# Shaping a Minibinder for a Putative Thioesterase

Our target is a protein with a putative thioesterase domain, from the bacterial phylum Pseudomonadota. The sequence we use may be just one domain of it.

Here is the target: MGELMRVFNDADVLRVEHRLLSTIPLVAHMSLHGISLQEEGLSLSAPLAPNVNDKGTGFGGALSAIATLSGWSLTSIYAESIKANGFDVVVHTSELTYLAPVKADFCALCFYPEEALLEVFLHKLAERGKASLPLRAEIRSNGEVAVMLSGRFVAFARAEQV

And here is our starting minibinder, 76 residues long: GLEEAIEEVAKEVPPELRDEFKRLARESAAAPDVEVEGANGRKVRFNNNNEDDPEERIRRAVMFIRVVVEEKAKAR

Predicted starting complex, target first:
Amino acid sequence: MGELMRVFNDADVLRVEHRLLSTIPLVAHMSLHGISLQEEGLSLSAPLAPNVNDKGTGFGGALSAIATLSGWSLTSIYAESIKANGFDVVVHTSELTYLAPVKADFCALCFYPEEALLEVFLHKLAERGKASLPLRAEIRSNGEVAVMLSGRFVAFARAEQV
Amino acid sequence: GLEEAIEEVAKEVPPELRDEFKRLARESAAAPDVEVEGANGRKVRFNNNNEDDPEERIRRAVMFIRVVVEEKAKAR
Repeated sequence: MGELMRVFNDADVLRVEHRLLSTIPLVAHMSLHGISLQEEGLSLSAPLAPNVNDKGTGFGGALSAIATLSGWSLTSIYAESIKANGFDVVVHTSELTYLAPVKADFCALCFYPEEALLEVFLHKLAERGKASLPLRAEIRSNGEVAVMLSGRFVAFARAEQV
Repeated sequence: GLEEAIEEVAKEVPPELRDEFKRLARESAAAPDVEVEGANGRKVRFNNNNEDDPEERIRRAVMFIRVVVEEKAKAR
């Protein structure tokens, strides 16, 4: 187990979940389960059926999107801890490796970053209004890793809102 | 149950938003999946199936409604 599980504020998590579900229209078609904060990282679970390709296995585009959304969600929650509704988050780069077909319901698990990397991210975000965070995620199904994602997520300050 | 969760969460809701919160929670959090209009005007479906404890599922649904109401108020 490396570092201790970071304690997250429920309101921050639910604000990000609301944003995930309400501001990304494609997400409505994925039938995602709610955000789950596990010991290893942030998990987004999804049923297979709405996320299939023409062969009845997981559609690579959906798997890529959901893995990316797990990193986006985690980065967004960290950013909320600095200032509620204070930041936008985008993926800057990502690389995916597809290892096996997904034949059942699955989850994207975005691992918590190393503590030192997180500390730098939070410091830069608070001080400069912009920071990036490298994250790793996996798509898992039936205990098997089917997709790996390595990505860099950027948070940046929004204009002041009324 | 649902009413108990609503009353507990209402204590954390700003007084001016409590009536709206309670109305929306009673309308929406009783369903298996919560369906509400989000802060940007789009329909949101909150799927809480990753929680096995029925009372915690209710609490999280009611908390989600609180977030919806507060975010809608900020958008106004």

The site centers on a helical stretch of the target, with acidic D10 and E17, hydrophobic L14 and L21, and R15, H18, S22 and P25. It also takes in a loop from S31 to I35, the strand after it, and N85.

At the start, the binder's third helix sets M63 and V67 against target L14, F64 against H18, and E71 against R15, while R59 and R60 form salt bridges with target D10 and E17. Its second strand lies across the same stretch, and the following loop reaches target H33 and G34.

Every structure and outcome here is a computed prediction, with no assay behind it.

## Trial 1

After P14->A + N50->R, the binder is predicted to show a large loss in affinity relative to the start. Both swaps sit in loops. Binder N50 has a hydrogen bond to the backbone of target G34, while P14 has no steady contact. The variant cannot be placed reliably. Arginine may fit poorly, or losing proline may loosen the binder. We keep the start.

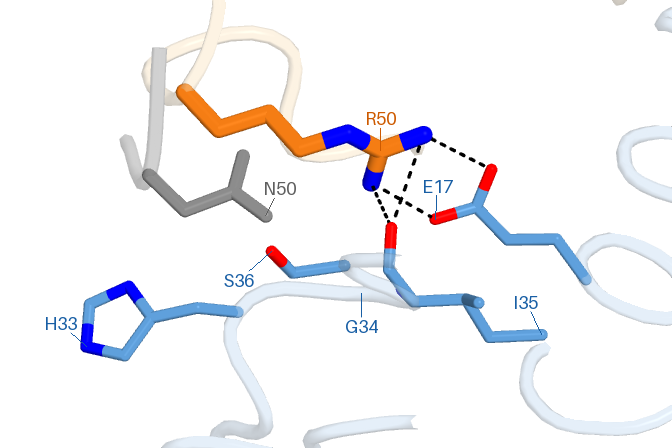
N50->R near target H33, G34 and S36, with the old side chain gray, the new one orange and target residues blue. The close-ups each come from a single predicted structure, whose polar contacts are dashed; some don't hold up in repeat predictions, and the text doesn't count them.

## Trial 2

With R42->I + R45->Q + F46->M + E71->I, the modelled interface is far less stable. In the starting strand, R42 rests on target P25, R45 grazes L21, and F46 covers L14 and E17. In the helix, E71 hydrogen-bonds to target N85, which an isoleucine side chain cannot do. No dependable pose emerges to tell us which loss matters, and the start stays.

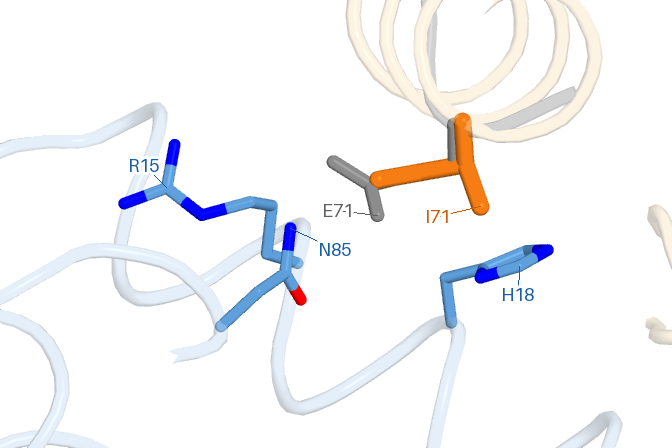
E71->I, overlaid on the earlier pose, with target R15, H18 and N85.

## Trial 3

Under F46->R + N47->I + N48->P + R66->K, predicted binding is far better. Let's begin in the strand. Where F46 lies against target L14 and E17, R46 lies along E17 and L21 and forms a salt bridge with E17. Arginine plausibly suits this mixed patch, offering a hydrocarbon stem to the leucine and a positive tip to the glutamate. Binder R60, meanwhile, switches its salt bridge from target E17 to D10.

Now the loop. I47 gives up asparagine's hydrogen bond to target H33, but nestles against S31 and H33 and bonds backbone to backbone with G34. Position 48, previously without a steady contact, now hydrogen-bonds to H33 through its backbone. Proline restricts backbone motion, so it may hold this loop in a useful shape. Further along, binder N49 gains packing against target S36, and E51 a hydrogen bond to Q38. Helix position 66 has no steady contact before or after.

We cannot credit any one swap, and all four go into the new running best.

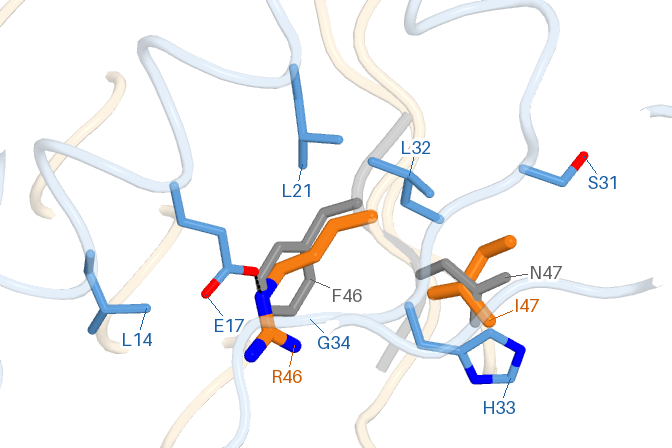
N47->I and F46->R with target E17, L21, S31, H33 and G34.

## Trial 4

For R46->T + I47->N + N49->F + E51->Y, computed target engagement is greatly reduced relative to the running best. The binder adopts a different pose, and positions 46 and 47 lose their steady contacts, including the salt bridge to target E17. In place of hydrogen bonds to target S36 and Q38, F49 leans on E17, while Y51 bonds to E17 and touches G34. These contacts apparently don't compensate, so we discard the swaps.

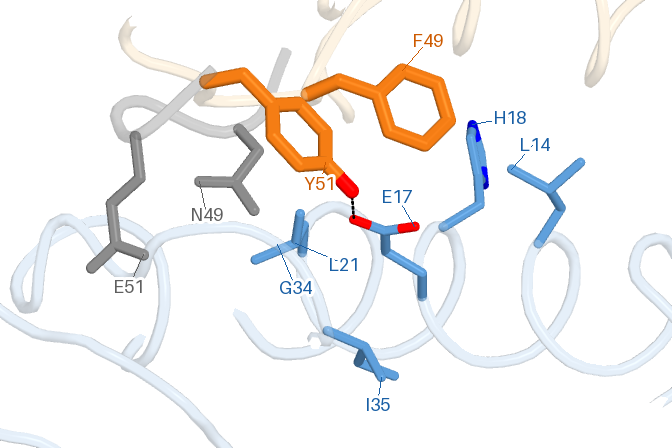
N49->F and E51->Y near target E17 and G34, with the old binder overlaid on the new pose.

## Trial 5

P48->M + N49->L + N50->K + M63->Q has a strongly unfavorable predicted effect. In the running best, loop residues P48 and N49 hydrogen-bond to target H33 and S36, N50 brushes H33, and helix residue M63 sits on D10 and L14. The variant's placement is uncertain. Perhaps the loop loses both rigidity and a polar contact, while glutamine offers L14 a less oily partner.

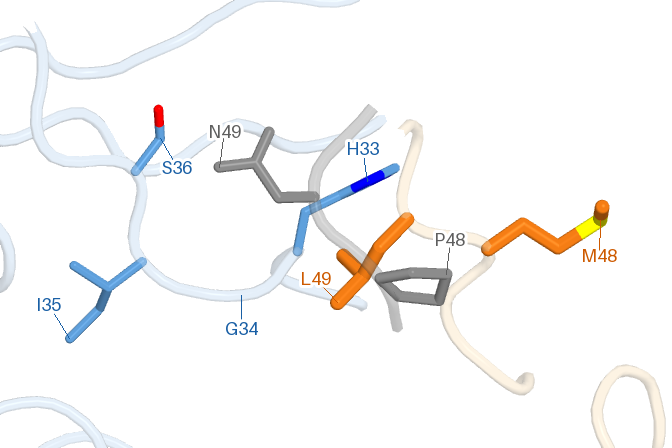
N49->L and P48->M, overlaid on the earlier pose, with target H33 through S36.

## Trial 6

After P48->N + E51->L + M63->Y + F64->N, we expect a large drop in affinity, and we get no trustworthy pose. The loop loses its proline beside target H33 and the glutamate that bonds to S36 and Q38. In the helix, M63 and F64 both cover target L14, with F64 also reaching H18 and L21. A bulky tyrosine and a small, polar asparagine may match that surface poorly.

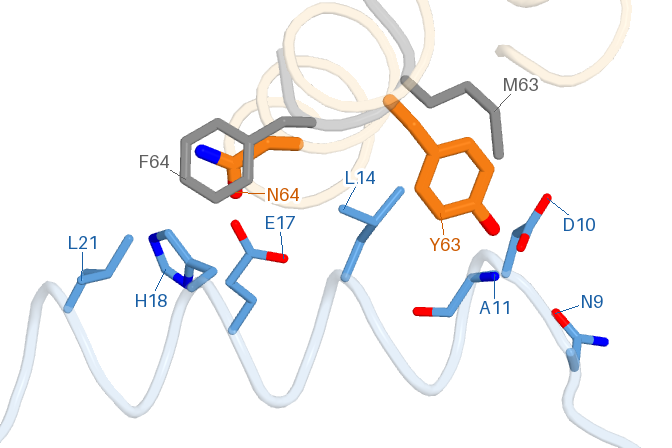
F64->N and M63->Y, overlaid on the earlier pose, with target D10, L14, H18 and L21.

## Trial 7

The interface after F64->G + E71->D is predicted to be much less stable, and its geometry is unresolved. Glycine removes the ring that meets target L14, H18 and L21, and it tends to weaken helices. Aspartate keeps the charge of E71 but is one carbon shorter, so it may fall short of target R15 and N85.

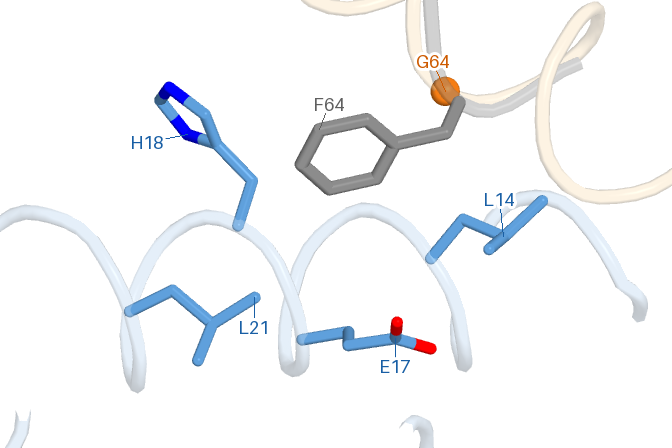
F64->G, overlaid on the earlier pose, with target L14, H18 and L21.

## Trial 8

Under A39->L + N40->M + N49->D + R60->W, modelled binding is far worse. In the running best, three loop residues make hydrogen bonds: A39 through its backbone to target H18, N40 to the backbone of S22, and N49 to S36. Helix residue R60 pairs with target D10. We have no reliable new contacts to inspect, but methionine is a poor substitute for a hydrogen-bonding amide, and tryptophan cannot form a salt bridge.

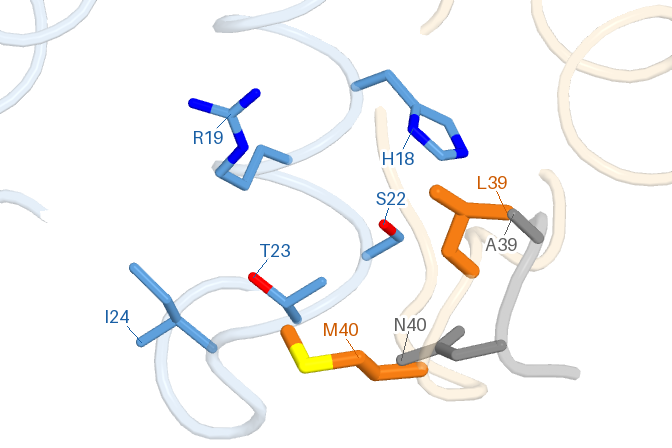
N40->M and A39->L, overlaid on the earlier pose, with target H18, S22 and T23.

## Trial 9

With M63->I + V68->Q, predicted engagement falls sharply, leaving no convincing pose. Both swaps are in the third helix, where M63 contacts target D10 and L14, and V68 only skims H18. Isoleucine is hydrophobic too, but it branches near the backbone and may lack methionine's flexible reach. The polar glutamine could also be responsible.

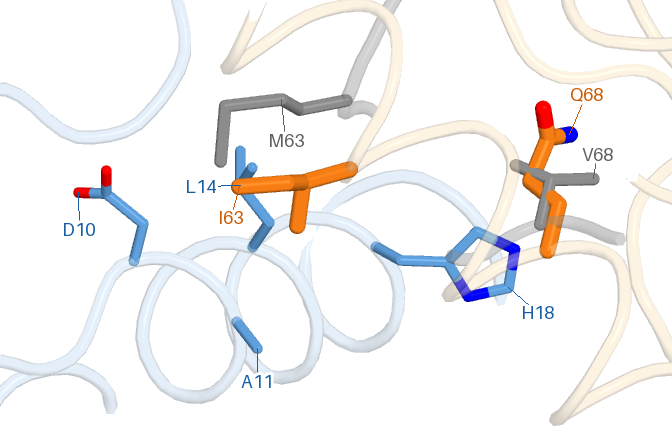
M63->I and V68->Q with target D10, L14 and H18.

## Trial 10

For N49->Q + M63->R + F64->Y + E71->R, the computed effect on binding is highly unfavorable. These swaps lengthen the loop's partner for target S36, put a charge and a hydroxyl near L14, and reverse the charge facing R15. Repulsion from R15 is a reasonable guess, though without a settled pose it remains a guess.

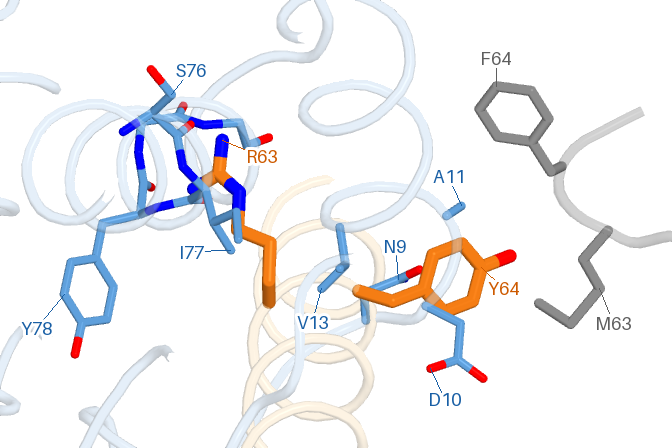
F64->Y and M63->R, overlaid on the earlier pose, with target D10, V13 and S76 through E80.

## Trial 11

After A29->G + P48->M + F64->R + E71->D, predicted affinity is far below that of the running best, and the binder finds no clear position. Loop residue A29 has no steady contact to lose. The other swaps remove the proline by target H33, put a charge where F64 meets L14 and L21, and shorten the partner of N85. Any of them might contribute.

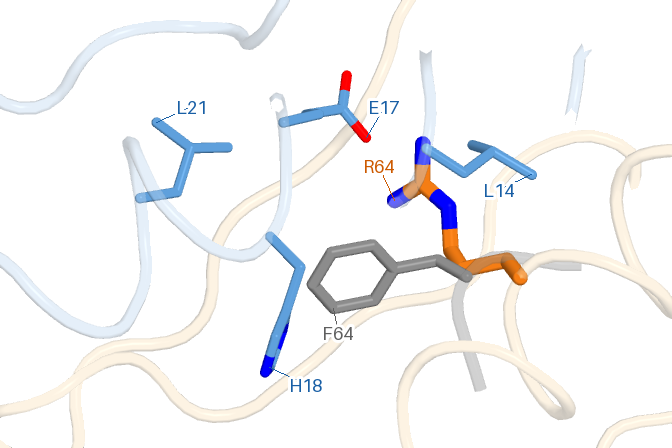
F64->R with target L14, E17, H18 and L21.

## Trial 12

The modelled interface after R42->L + I47->M + R59->V + E71->R is far less stable, with no firm pose. In the running best, strand residue R42 touches target P25, and loop residue I47 fits against S31 and H33. Both change shape here. Charge may matter too, since the helix loses a salt bridge to target D10 and brings an arginine toward R15.

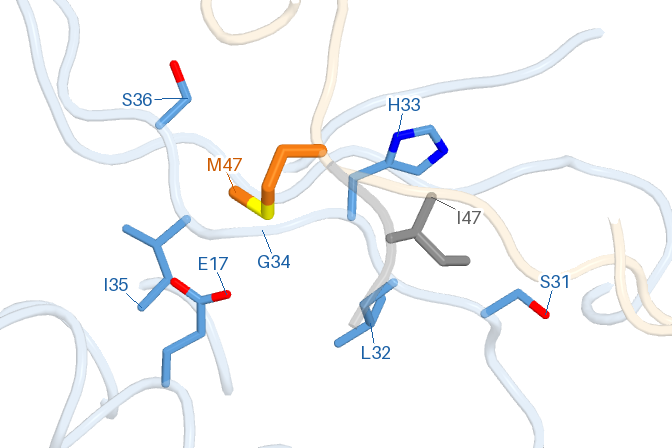
I47->M, overlaid on the earlier pose, with target S31, H33 and G34.

## Trial 13

Under R59->S + F64->I, binding is predicted to be much worse, and the new contacts are uncertain. Both swaps are in the third helix. Serine cannot replace the salt bridge from R59 to target D10. Isoleucine keeps position 64 hydrophobic, but may not cover target L14, H18 and L21 as a flat ring does.

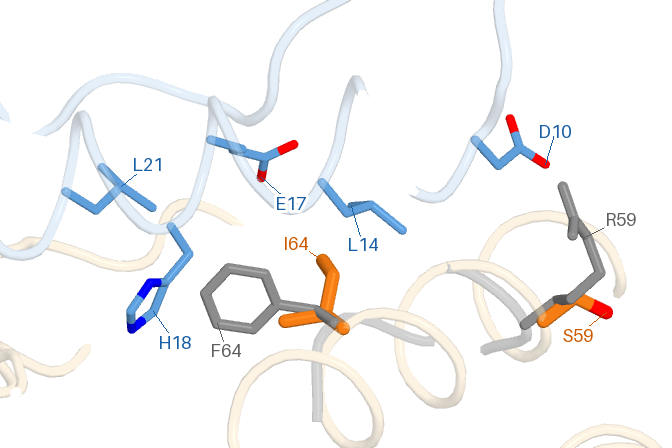
F64->I and R59->S, overlaid on the earlier pose, with target D10, L14, H18 and L21.

## Trial 14

With N40->H + R45->G + R46->L + F64->L, computed engagement is greatly reduced, and no reliable arrangement appears. We alter the hydrogen-bond partner of target S22, remove the charge paired with E17, and lose the ring against H18. Binder R45 makes only glancing contact with target L21 and S31, but glycine there may loosen the strand.

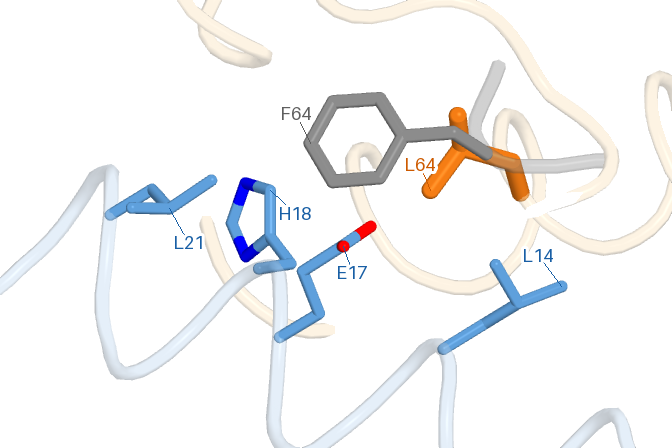
F64->L with target L14, E17, H18 and L21.

## Trial 15

M63->Q + K74->A comes out as strongly unfavorable for predicted binding, with the pose in doubt. Of these two helix residues, K74 hardly reaches target N85, whereas M63 rests on D10 and L14. Glutamine is about methionine's size but polar, so we may suspect lost hydrophobic packing, although the swaps aren't separated.

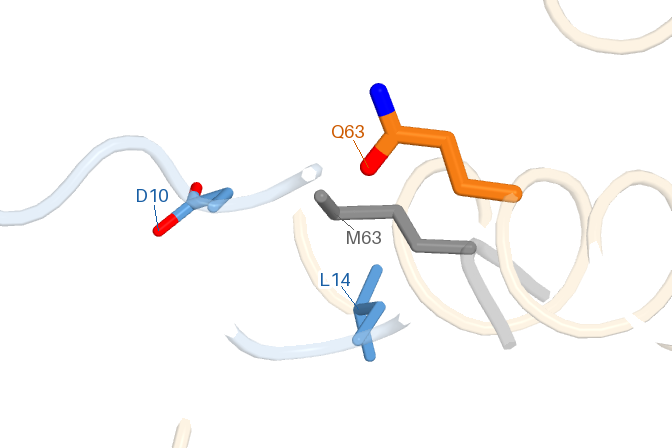
M63->Q with target D10 and L14.

## Trial 16

After A31->G + K43->R, the binder is predicted to gain affinity over the running best. Loop position 31 has no steady target contact either way. In the strand, K43 just brushes target L21, and R43 has no steady contact. The contacts don't explain this gain. Both swaps join the running best.

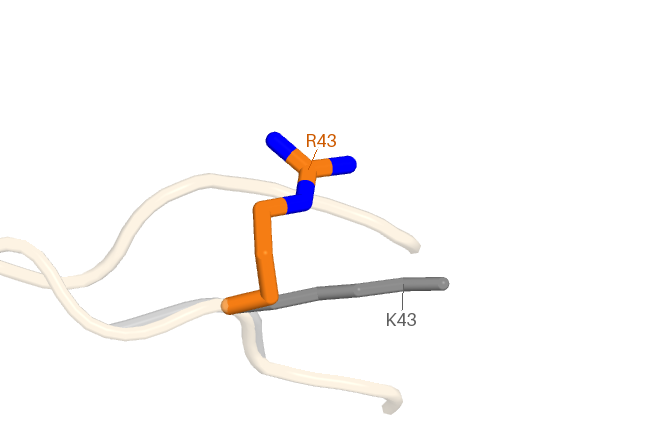
K43->R, with no target residue close enough to be drawn.

## Trial 17

The interface after V44->L + R59->V is predicted to be far less stable, and the variant cannot be positioned with confidence. Strand residue V44 fits against target L21 and S22, where a larger leucine may crowd. In the helix, valine cannot keep the salt bridge from R59 to target D10. We keep neither swap.

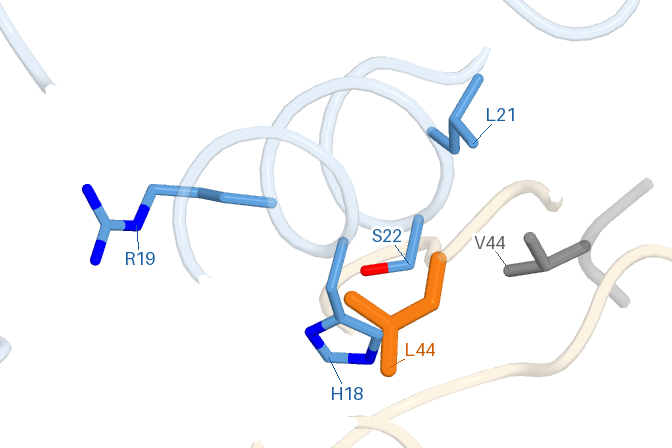
V44->L, overlaid on the earlier pose, with target H18, L21 and S22.

## What this target wants

The overall best is the design from trial 16, carrying A31->G + K43->R + F46->R + N47->I + N48->P + R66->K. Its predicted binding is far better than the start's, and its interface is modelled with confidence.

Here is its sequence: GLEEAIEEVAKEVPPELRDEFKRLARESAAGPDVEVEGANGRRVRRIPNNEDDPEERIRRAVMFIKVVVEEKAKAR

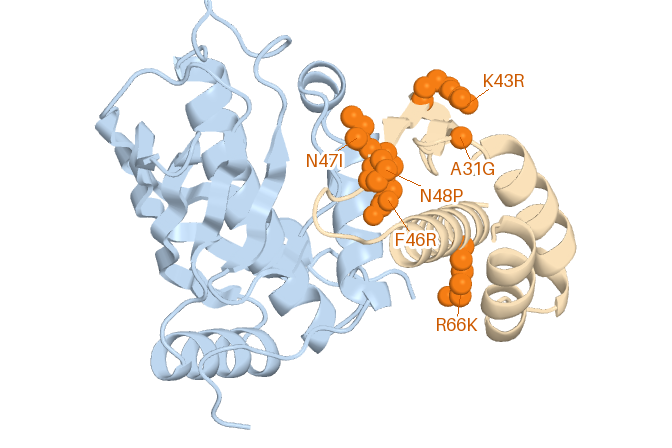
The whole final complex, with the target pale blue, the binder pale orange and side chains that differ from the start as orange spheres.

So what do the predictions favor? First, a hydrophobic center: binder M63, F64 and V67 around target L14, the F64 ring against H18, and a compact V44 against L21 and S22.

Second, they favor complementary charges around that center. Binder R46 pairs with target E17, R59 and R60 pair with D10, and E71 lies against R15 while hydrogen-bonding to N85.

Third, they favor close-fitting edges. On one side, binder I47 and P48 make backbone hydrogen bonds to target G34 and H33, and polar N49 meets S36. On the other, binder A39 and N40 bond to target H18 and S22, and R42 rests on P25.

The predictions argue against removing those charges, reworking the proline-containing loop, or making the center polar. Even variants with conservative swaps at 44, 63 or 64 fare badly, which suggests that shape matters as well as hydrophobicity. Since every trial combines swaps, the support is for this arrangement as a whole more than for any single residue.